Designing a minibinder for a Streptomyces ANTAR domain-containing protein

Target sequence: MAPEGDAVSDAEKPQTEMEQLRQALETRPVIDRAHGVLMATHGCTPGEAWEVLKTASQETNTKLRTVAEEVTETTQGEPLPSEVRKAIQTALASLGKL

Starting binder sequence: MEIKELLKEFDKIIKKLDKLEEKLEGKEEDVNFDDLENEFDYIYGELSELGRAEGVEDEKVLKAMKKALKLAEKIEEELEKILQ

Predicted structure:
Amino acid sequence: MAPEGDAVSDAEKPQTEMEQLRQALETRPVIDRAHGVLMATHGCTPGEAWEVLKTASQETNTKLRTVAEEVTETTQGEPLPSEVRKAIQTALASLGKL
Amino acid sequence: MEIKELLKEFDKIIKKLDKLEEKLEGKEEDVNFDDLENEFDYIYGELSELGRAEGVEDEKVLKAMKKALKLAEKIEEELEKILQ
């Protein structure tokens, strides 16, 4: 199953301008992967995943790309640094995700 | 979100991108381009979230979104050149 279902095979039906612009905005692989991890592991919506990453980055004074990389690496068994983990857990708790 | 609020939010993002562009083009000493990249990542994240809001299909809102995206793409290219 592809992320966009039949996107290419239905290219004979042009994407709307809105869909094209939204797709263009989702082309930052490092941060986009971290969104996906949070969505899959905690049931976050895209907006909730963004809020978790943003607040964790701000509260730990850690670059957003670094937090995103660290979140993504948890899929490979790497633990989050202690302060980043605490910030993420606090943000998830405030969103009702525990 | 209402159309008027969406237009305001996109305008805020465009203004933030304009300011970041000025910092990239400025003659300021001690510019930390890694910090500007991080600032850009925050702005881009806000733009992406706003682009998912209901009402974005409105013609005026789409124009604002496209303008913000073009600015963001220009800045991203400049940062990549600087930080390579």

All structures here are computed, and every effect on binding is judged from those models rather than measured.

1. With valine in place of Leu69, in the binder's third helix, predicted affinity is essentially unchanged. Both side chains rest against target Leu21 and Leu25, so the shorter one seems able to cover this hydrophobic patch. The starting design remains the parent, the best design so far.

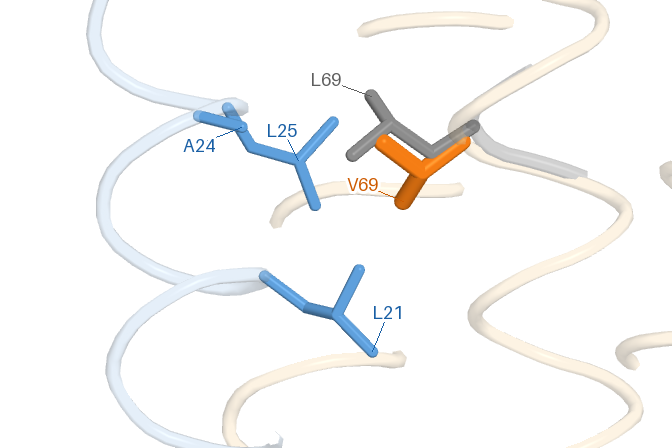
Valine in place of binder Leu69 near target Leu21, Ala24 and Leu25, with the old side chain gray, the new one orange and target residues blue. In every panel, a dashed line is a polar contact in that particular model; a bond that most other predictions lack is treated as absent in the text.

2. Asparagine in place of Asp41, in the binder's second helix, decreases predicted affinity. Aspartate forms salt bridges with target Arg28 and Arg65. The similarly sized amide hydrogen-bonds to Arg28 but makes neither bridge, which suggests that charge matters here. The parent stays.

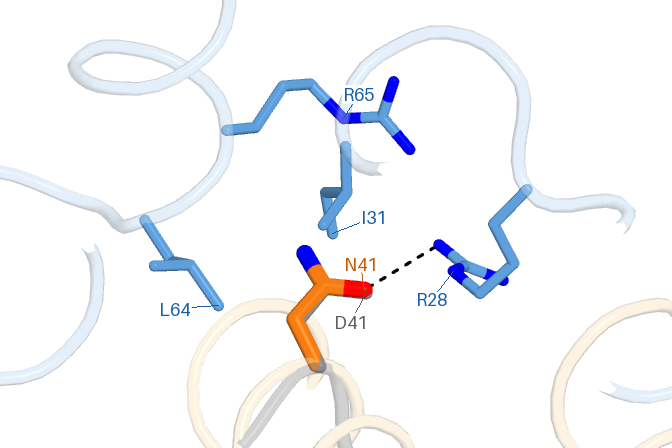
Asparagine in place of binder Asp41, with target Arg28, Ile31, Leu64 and Arg65.

3. This variant has aspartate in place of both Glu37 and Glu46, and alanine in place of both Leu47 and Gly51, all in the second helix. Predicted affinity increases, and it becomes the parent. Where Glu46 only grazed target Trp50, Asp46 hydrogen-bonds to it and forms a salt bridge with target Lys54, despite the like charge of target Glu51 nearby. Binder Ala51 preserves a backbone hydrogen bond to target Arg22, while Asp37 and Ala47 largely withdraw from target Arg65 and Leu25, respectively. No single replacement can take the credit.

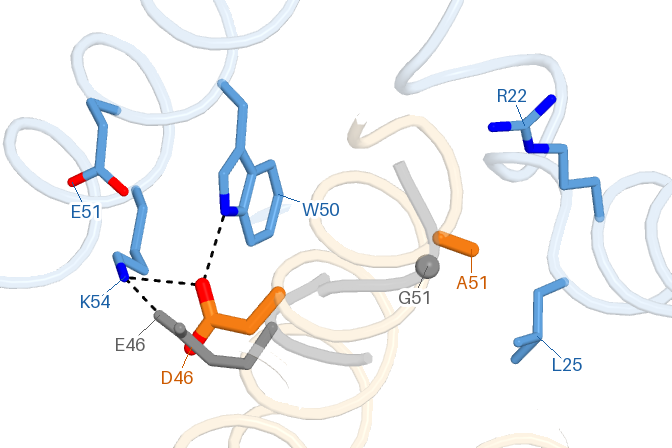
Aspartate in place of binder Glu46 and alanine in place of Gly51, with target Arg22, Leu25, Trp50, Glu51 and Lys54.

4. Tyrosine in place of Glu49, in the second helix, brings a decrease in predicted affinity. The ring lies against target Gly47 and Trp50 but lacks glutamate's hydrogen bond to the Gly47 backbone. Binder Arg52 and Ala53 also lose backbone hydrogen bonds to target Arg22. Aromatic contact apparently does not repay these losses, and the parent stands.

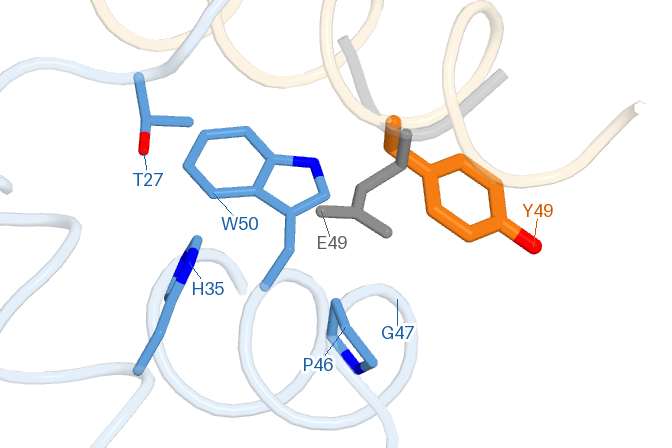
Tyrosine in place of binder Glu49, with target Pro46, Gly47 and Trp50.

5. Next come arginine in place of Asn38, leucine in place of Ala47, valine in place of Ser48 and glutamate in place of Lys66. Predicted affinity decreases sharply, so none is kept. Binder Arg38 trades a hydrogen bond to the target's Leu64 backbone for one to its Asn61. Val48 loses serine's hydrogen bonds to target Leu25 and Thr27, and Glu66 turns a salt bridge with target Glu17 into a meeting of like charges. Any of these could outweigh the contact that Leu47 restores with target Leu25.

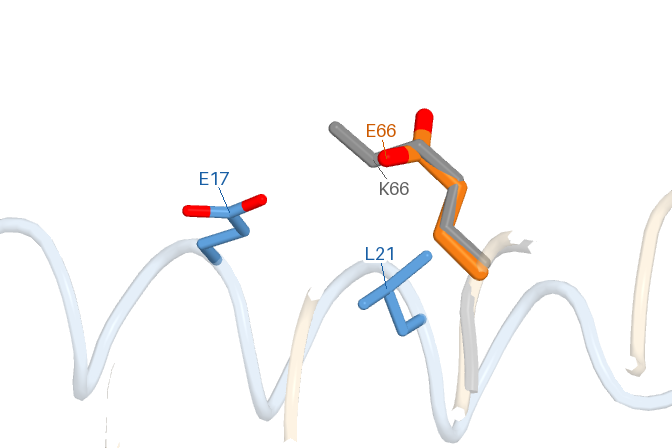
Glutamate in place of binder Lys66, with target Glu17 and Leu21.

6. Serine in place of Asp37 leaves predicted affinity about level. Aspartate only brushes target Arg65 and serine makes no lasting contact, so there is probably little to lose. The parent keeps aspartate.

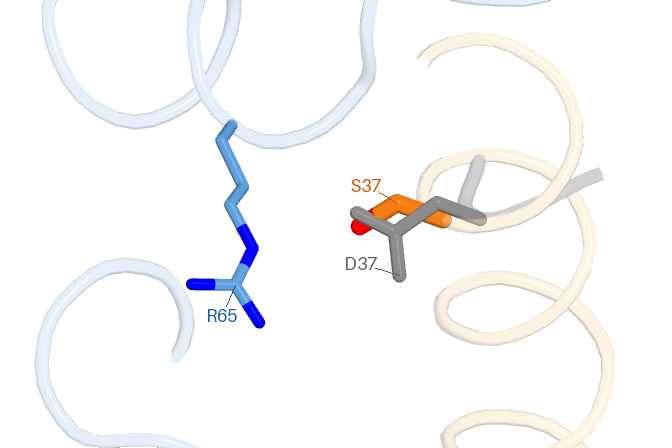
Serine in place of binder Asp37, with target Arg65.

7. The second helix now takes arginine in place of Asp34, leucine in place of Asp46, valine in place of Ala47 and aspartate in place of Glu49. A large decrease in predicted affinity follows, and the parent is retained. The variant cannot be positioned reliably on the target, so its contacts are unknown. Removing the acids that pair with target Lys63 and Lys54 is a plausible cause, though the replacements cannot be judged separately.

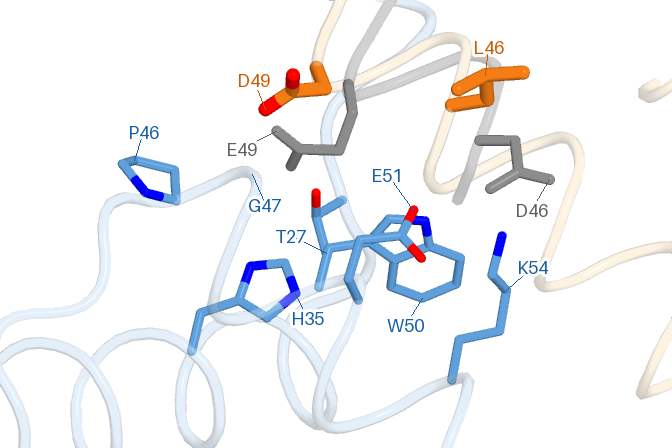
Aspartate in place of binder Glu49 and leucine in place of Asp46, laid onto the parent's pose, with target Gly47, Trp50, Glu51 and Lys54.

8. With tryptophan in place of Ala51, late in the second helix, predicted affinity decreases. The indole meets target Leu25, but binder positions 51 and 52 lose their backbone hydrogen bonds to target Arg22. Bulk may prevent a close approach here, and alanine stays.

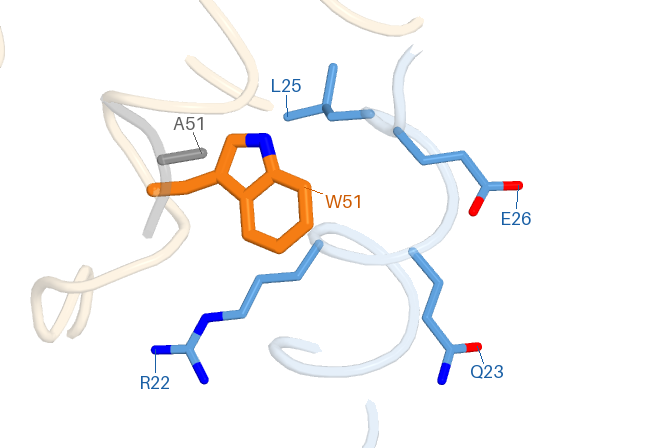
Tryptophan in place of binder Ala51, with target Arg22, Gln23, Leu25 and Glu26.

9. Tyrosine in place of Asp41 greatly decreases predicted affinity. It touches target Arg28, Ile31 and Arg65 and hydrogen-bonds to the last, but the salt bridges are gone. As with asparagine, a neutral side chain seems a poor partner for these arginines. Aspartate is retained.

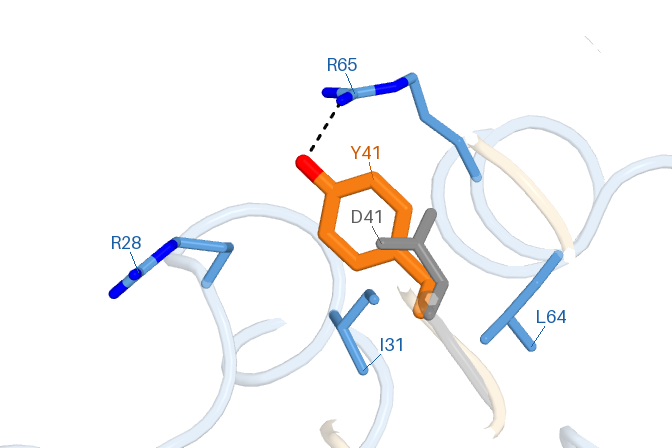
Tyrosine in place of binder Asp41, with target Arg28, Ile31, Leu64 and Arg65.

10. For threonine in place of Asp37, predicted affinity decreases, and the parent stays. Both residues only skim target Arg65, so contacts do not explain the result. Since serine was tolerated, threonine's branching, often awkward in a helix, may be responsible.

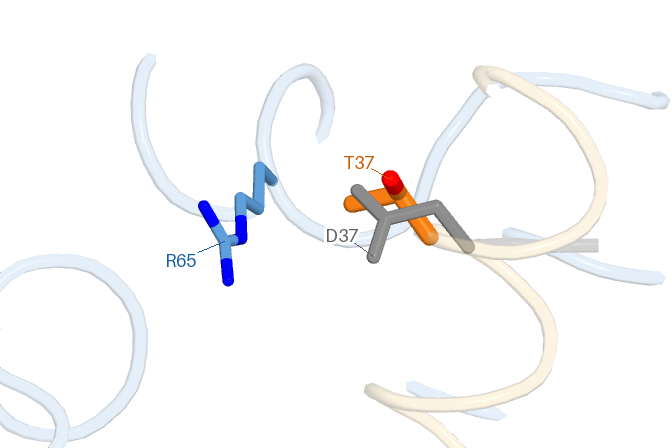
Threonine in place of binder Asp37, with target Arg65.

11. Glutamate in place of Asp34, early in the second helix, increases predicted affinity and gives a new parent. Either acid forms a salt bridge with target Lys63. The gain might reflect glutamate's longer reach or greater helix preference, but the contacts show no difference.

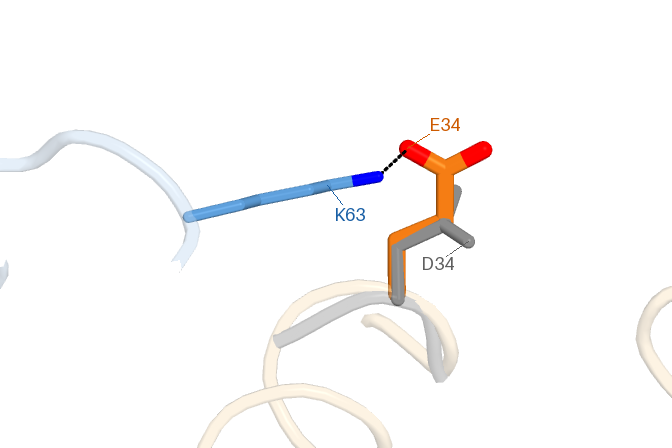
Glutamate in place of binder Asp34, with target Lys63.

12. Valine in place of Leu69 is tried on this parent. Predicted affinity increases, and the replacement is carried forward. Here leucine touches target Ala24 and Leu25, while valine also meets Leu21, and binder Ala47 settles against target Leu25. The fit may be closer, but since the same replacement was neutral earlier, its benefit seems to depend on the rest of the binder.

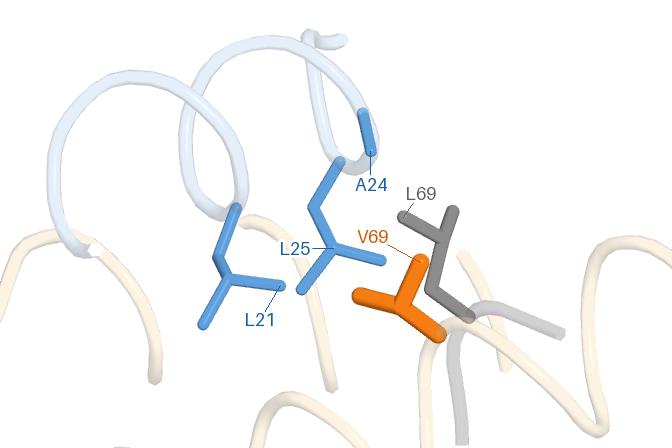
Valine in place of binder Leu69, with target Leu21, Ala24 and Leu25.

13. With valine in place of Ala51, predicted affinity decreases steeply. Valine touches target Arg22 and Leu25 but forfeits alanine's backbone hydrogen bond to Arg22. Tryptophan lost that bond too, suggesting room for only a small side chain. The parent stands.

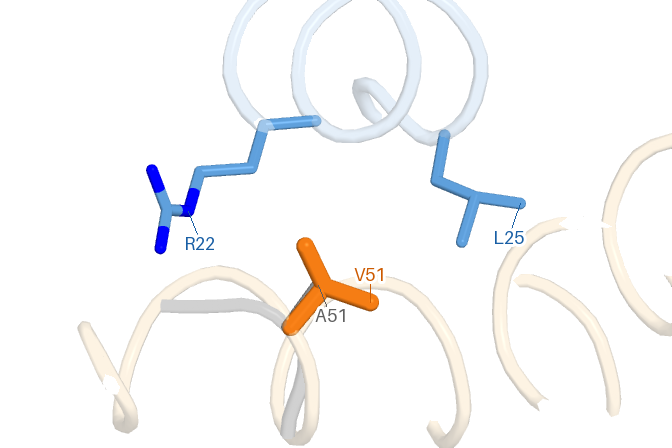
Valine in place of binder Ala51, with target Arg22 and Leu25.

14. Arginine in place of Glu76, in the third helix, decreases predicted affinity. Glutamate forms a salt bridge with target Arg28, whereas arginine merely grazes target Ala24. Binder Tyr44 also loses hold of target Arg28, so the acid may help position that side chain. Glutamate stays.

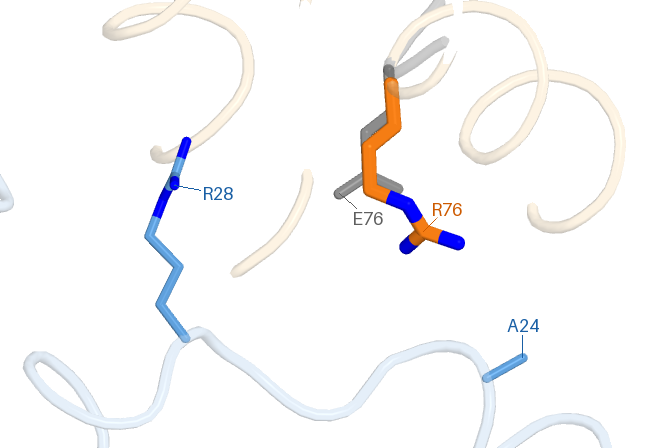
Arginine in place of binder Glu76, with target Ala24 and Arg28.

15. Alanine in place of Ser48, in the second helix, produces a large decrease in predicted affinity and is not kept. Alanine touches target Leu25 but cannot reproduce serine's hydrogen bond to its backbone. The hydroxyl appears important, consistent with the earlier variant containing Val48.

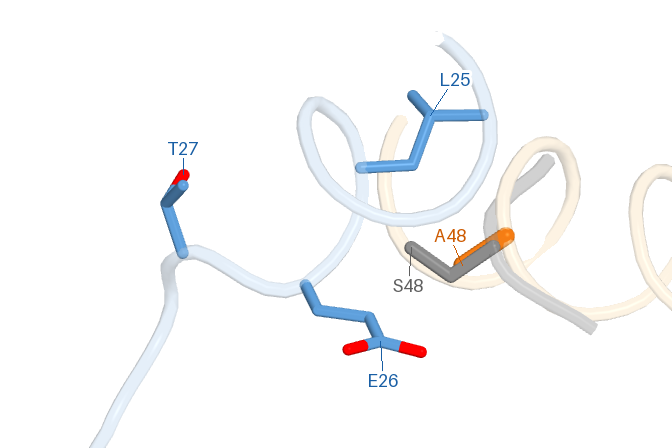
Alanine in place of binder Ser48, with target Leu25, Glu26 and Thr27.

16. With valine in place of Met65, in the third helix, predicted affinity decreases greatly. Methionine spans target Leu21 and Leu25, but valine reaches only Leu21, and binder Tyr44 loses hydrogen bonds to target Glu26 and Arg28. This site seems to need the longer side chain, which the parent keeps.

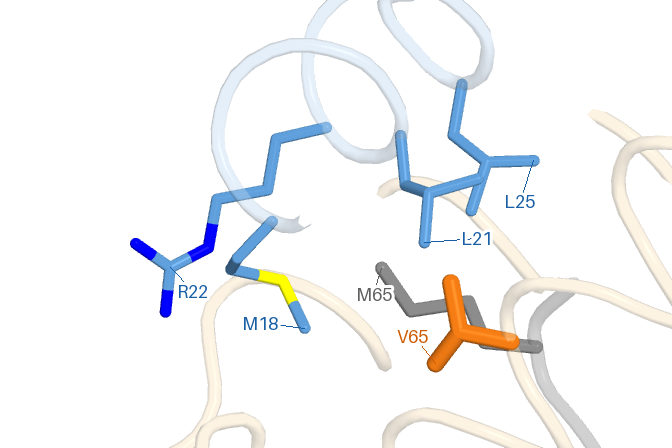
Valine in place of binder Met65, with target Met18, Leu21, Arg22 and Leu25.

17. Glutamate in place of Arg52, at the end of the second helix, makes little difference to predicted affinity. A hydrogen bond to the target's Leu25 backbone gives way to one from the binder's backbone to target Arg22. The exchange may roughly balance, and the parent is unchanged.

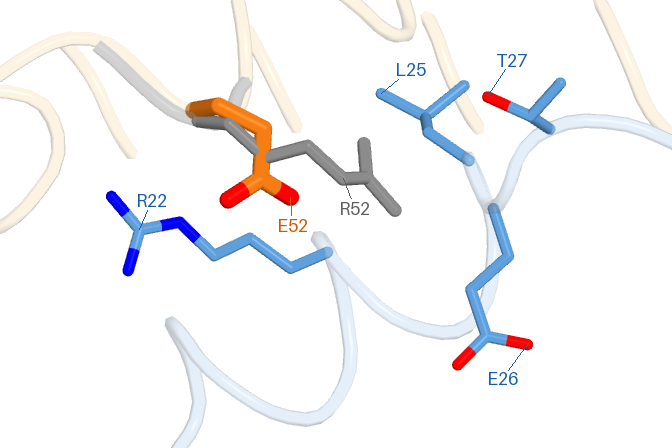
Glutamate in place of binder Arg52, with target Arg22, Leu25, Glu26 and Thr27.

18. Glutamate in place of Asn38, in the second helix, decreases predicted affinity. Both residues lie against target Lys63 and hydrogen-bond to the target's Leu64 backbone, so local contacts offer no explanation. Farther off, binder Tyr44 loses its hydrogen bond to target Arg28 while Asp41 gains a salt bridge there. Asparagine stays.

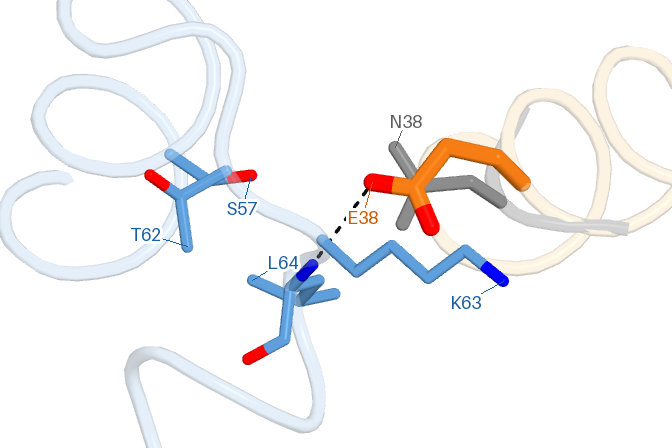
Glutamate in place of binder Asn38, with target Ser57, Thr62, Lys63 and Leu64.

The best design overall is variant 12, with a confidently modelled interface and far higher predicted affinity than the start. It carries Glu34, Asp37, Asp46, Ala47, Ala51 and Val69.

Final binder sequence: MEIKELLKEFDKIIKKLDKLEEKLEGKEEDVNFEDLDNEFDYIYGDASELARAEGVEDEKVLKAMKKAVKLAEKIEEELEKILQ

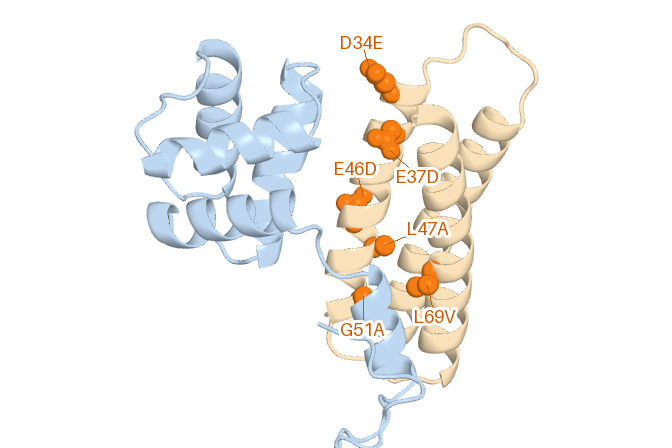
The final complex, with the target pale blue, the binder pale orange and side chains that differ from the start as orange spheres.

The predictions favor a binder whose second helix presents acids to the target's basic residues: Glu34 for target Lys63, Asp41 for target Arg65 and, on less direct evidence, Asp46 for target Lys54. In the third helix, Glu76 pairs with target Arg28. Binder Met65 and Val69 cover the hydrophobic patch at target Leu21 and Leu25, where position 65 appears to need length. Binder Tyr42 and Tyr44 also make extensive contacts, though neither was varied.

Near the target's backbone, the models prefer Asn38, the hydroxyl of Ser48 and Glu49, while position 51 should stay small enough for its own backbone to reach target Arg22. Binder position 52 tolerates either charge, and 37 accepts aspartate or serine. The predictions argue against neutralizing Asp41, reversing the charge at 76, placing threonine at 37, or gaining nonpolar contact at the cost of these hydrogen bonds.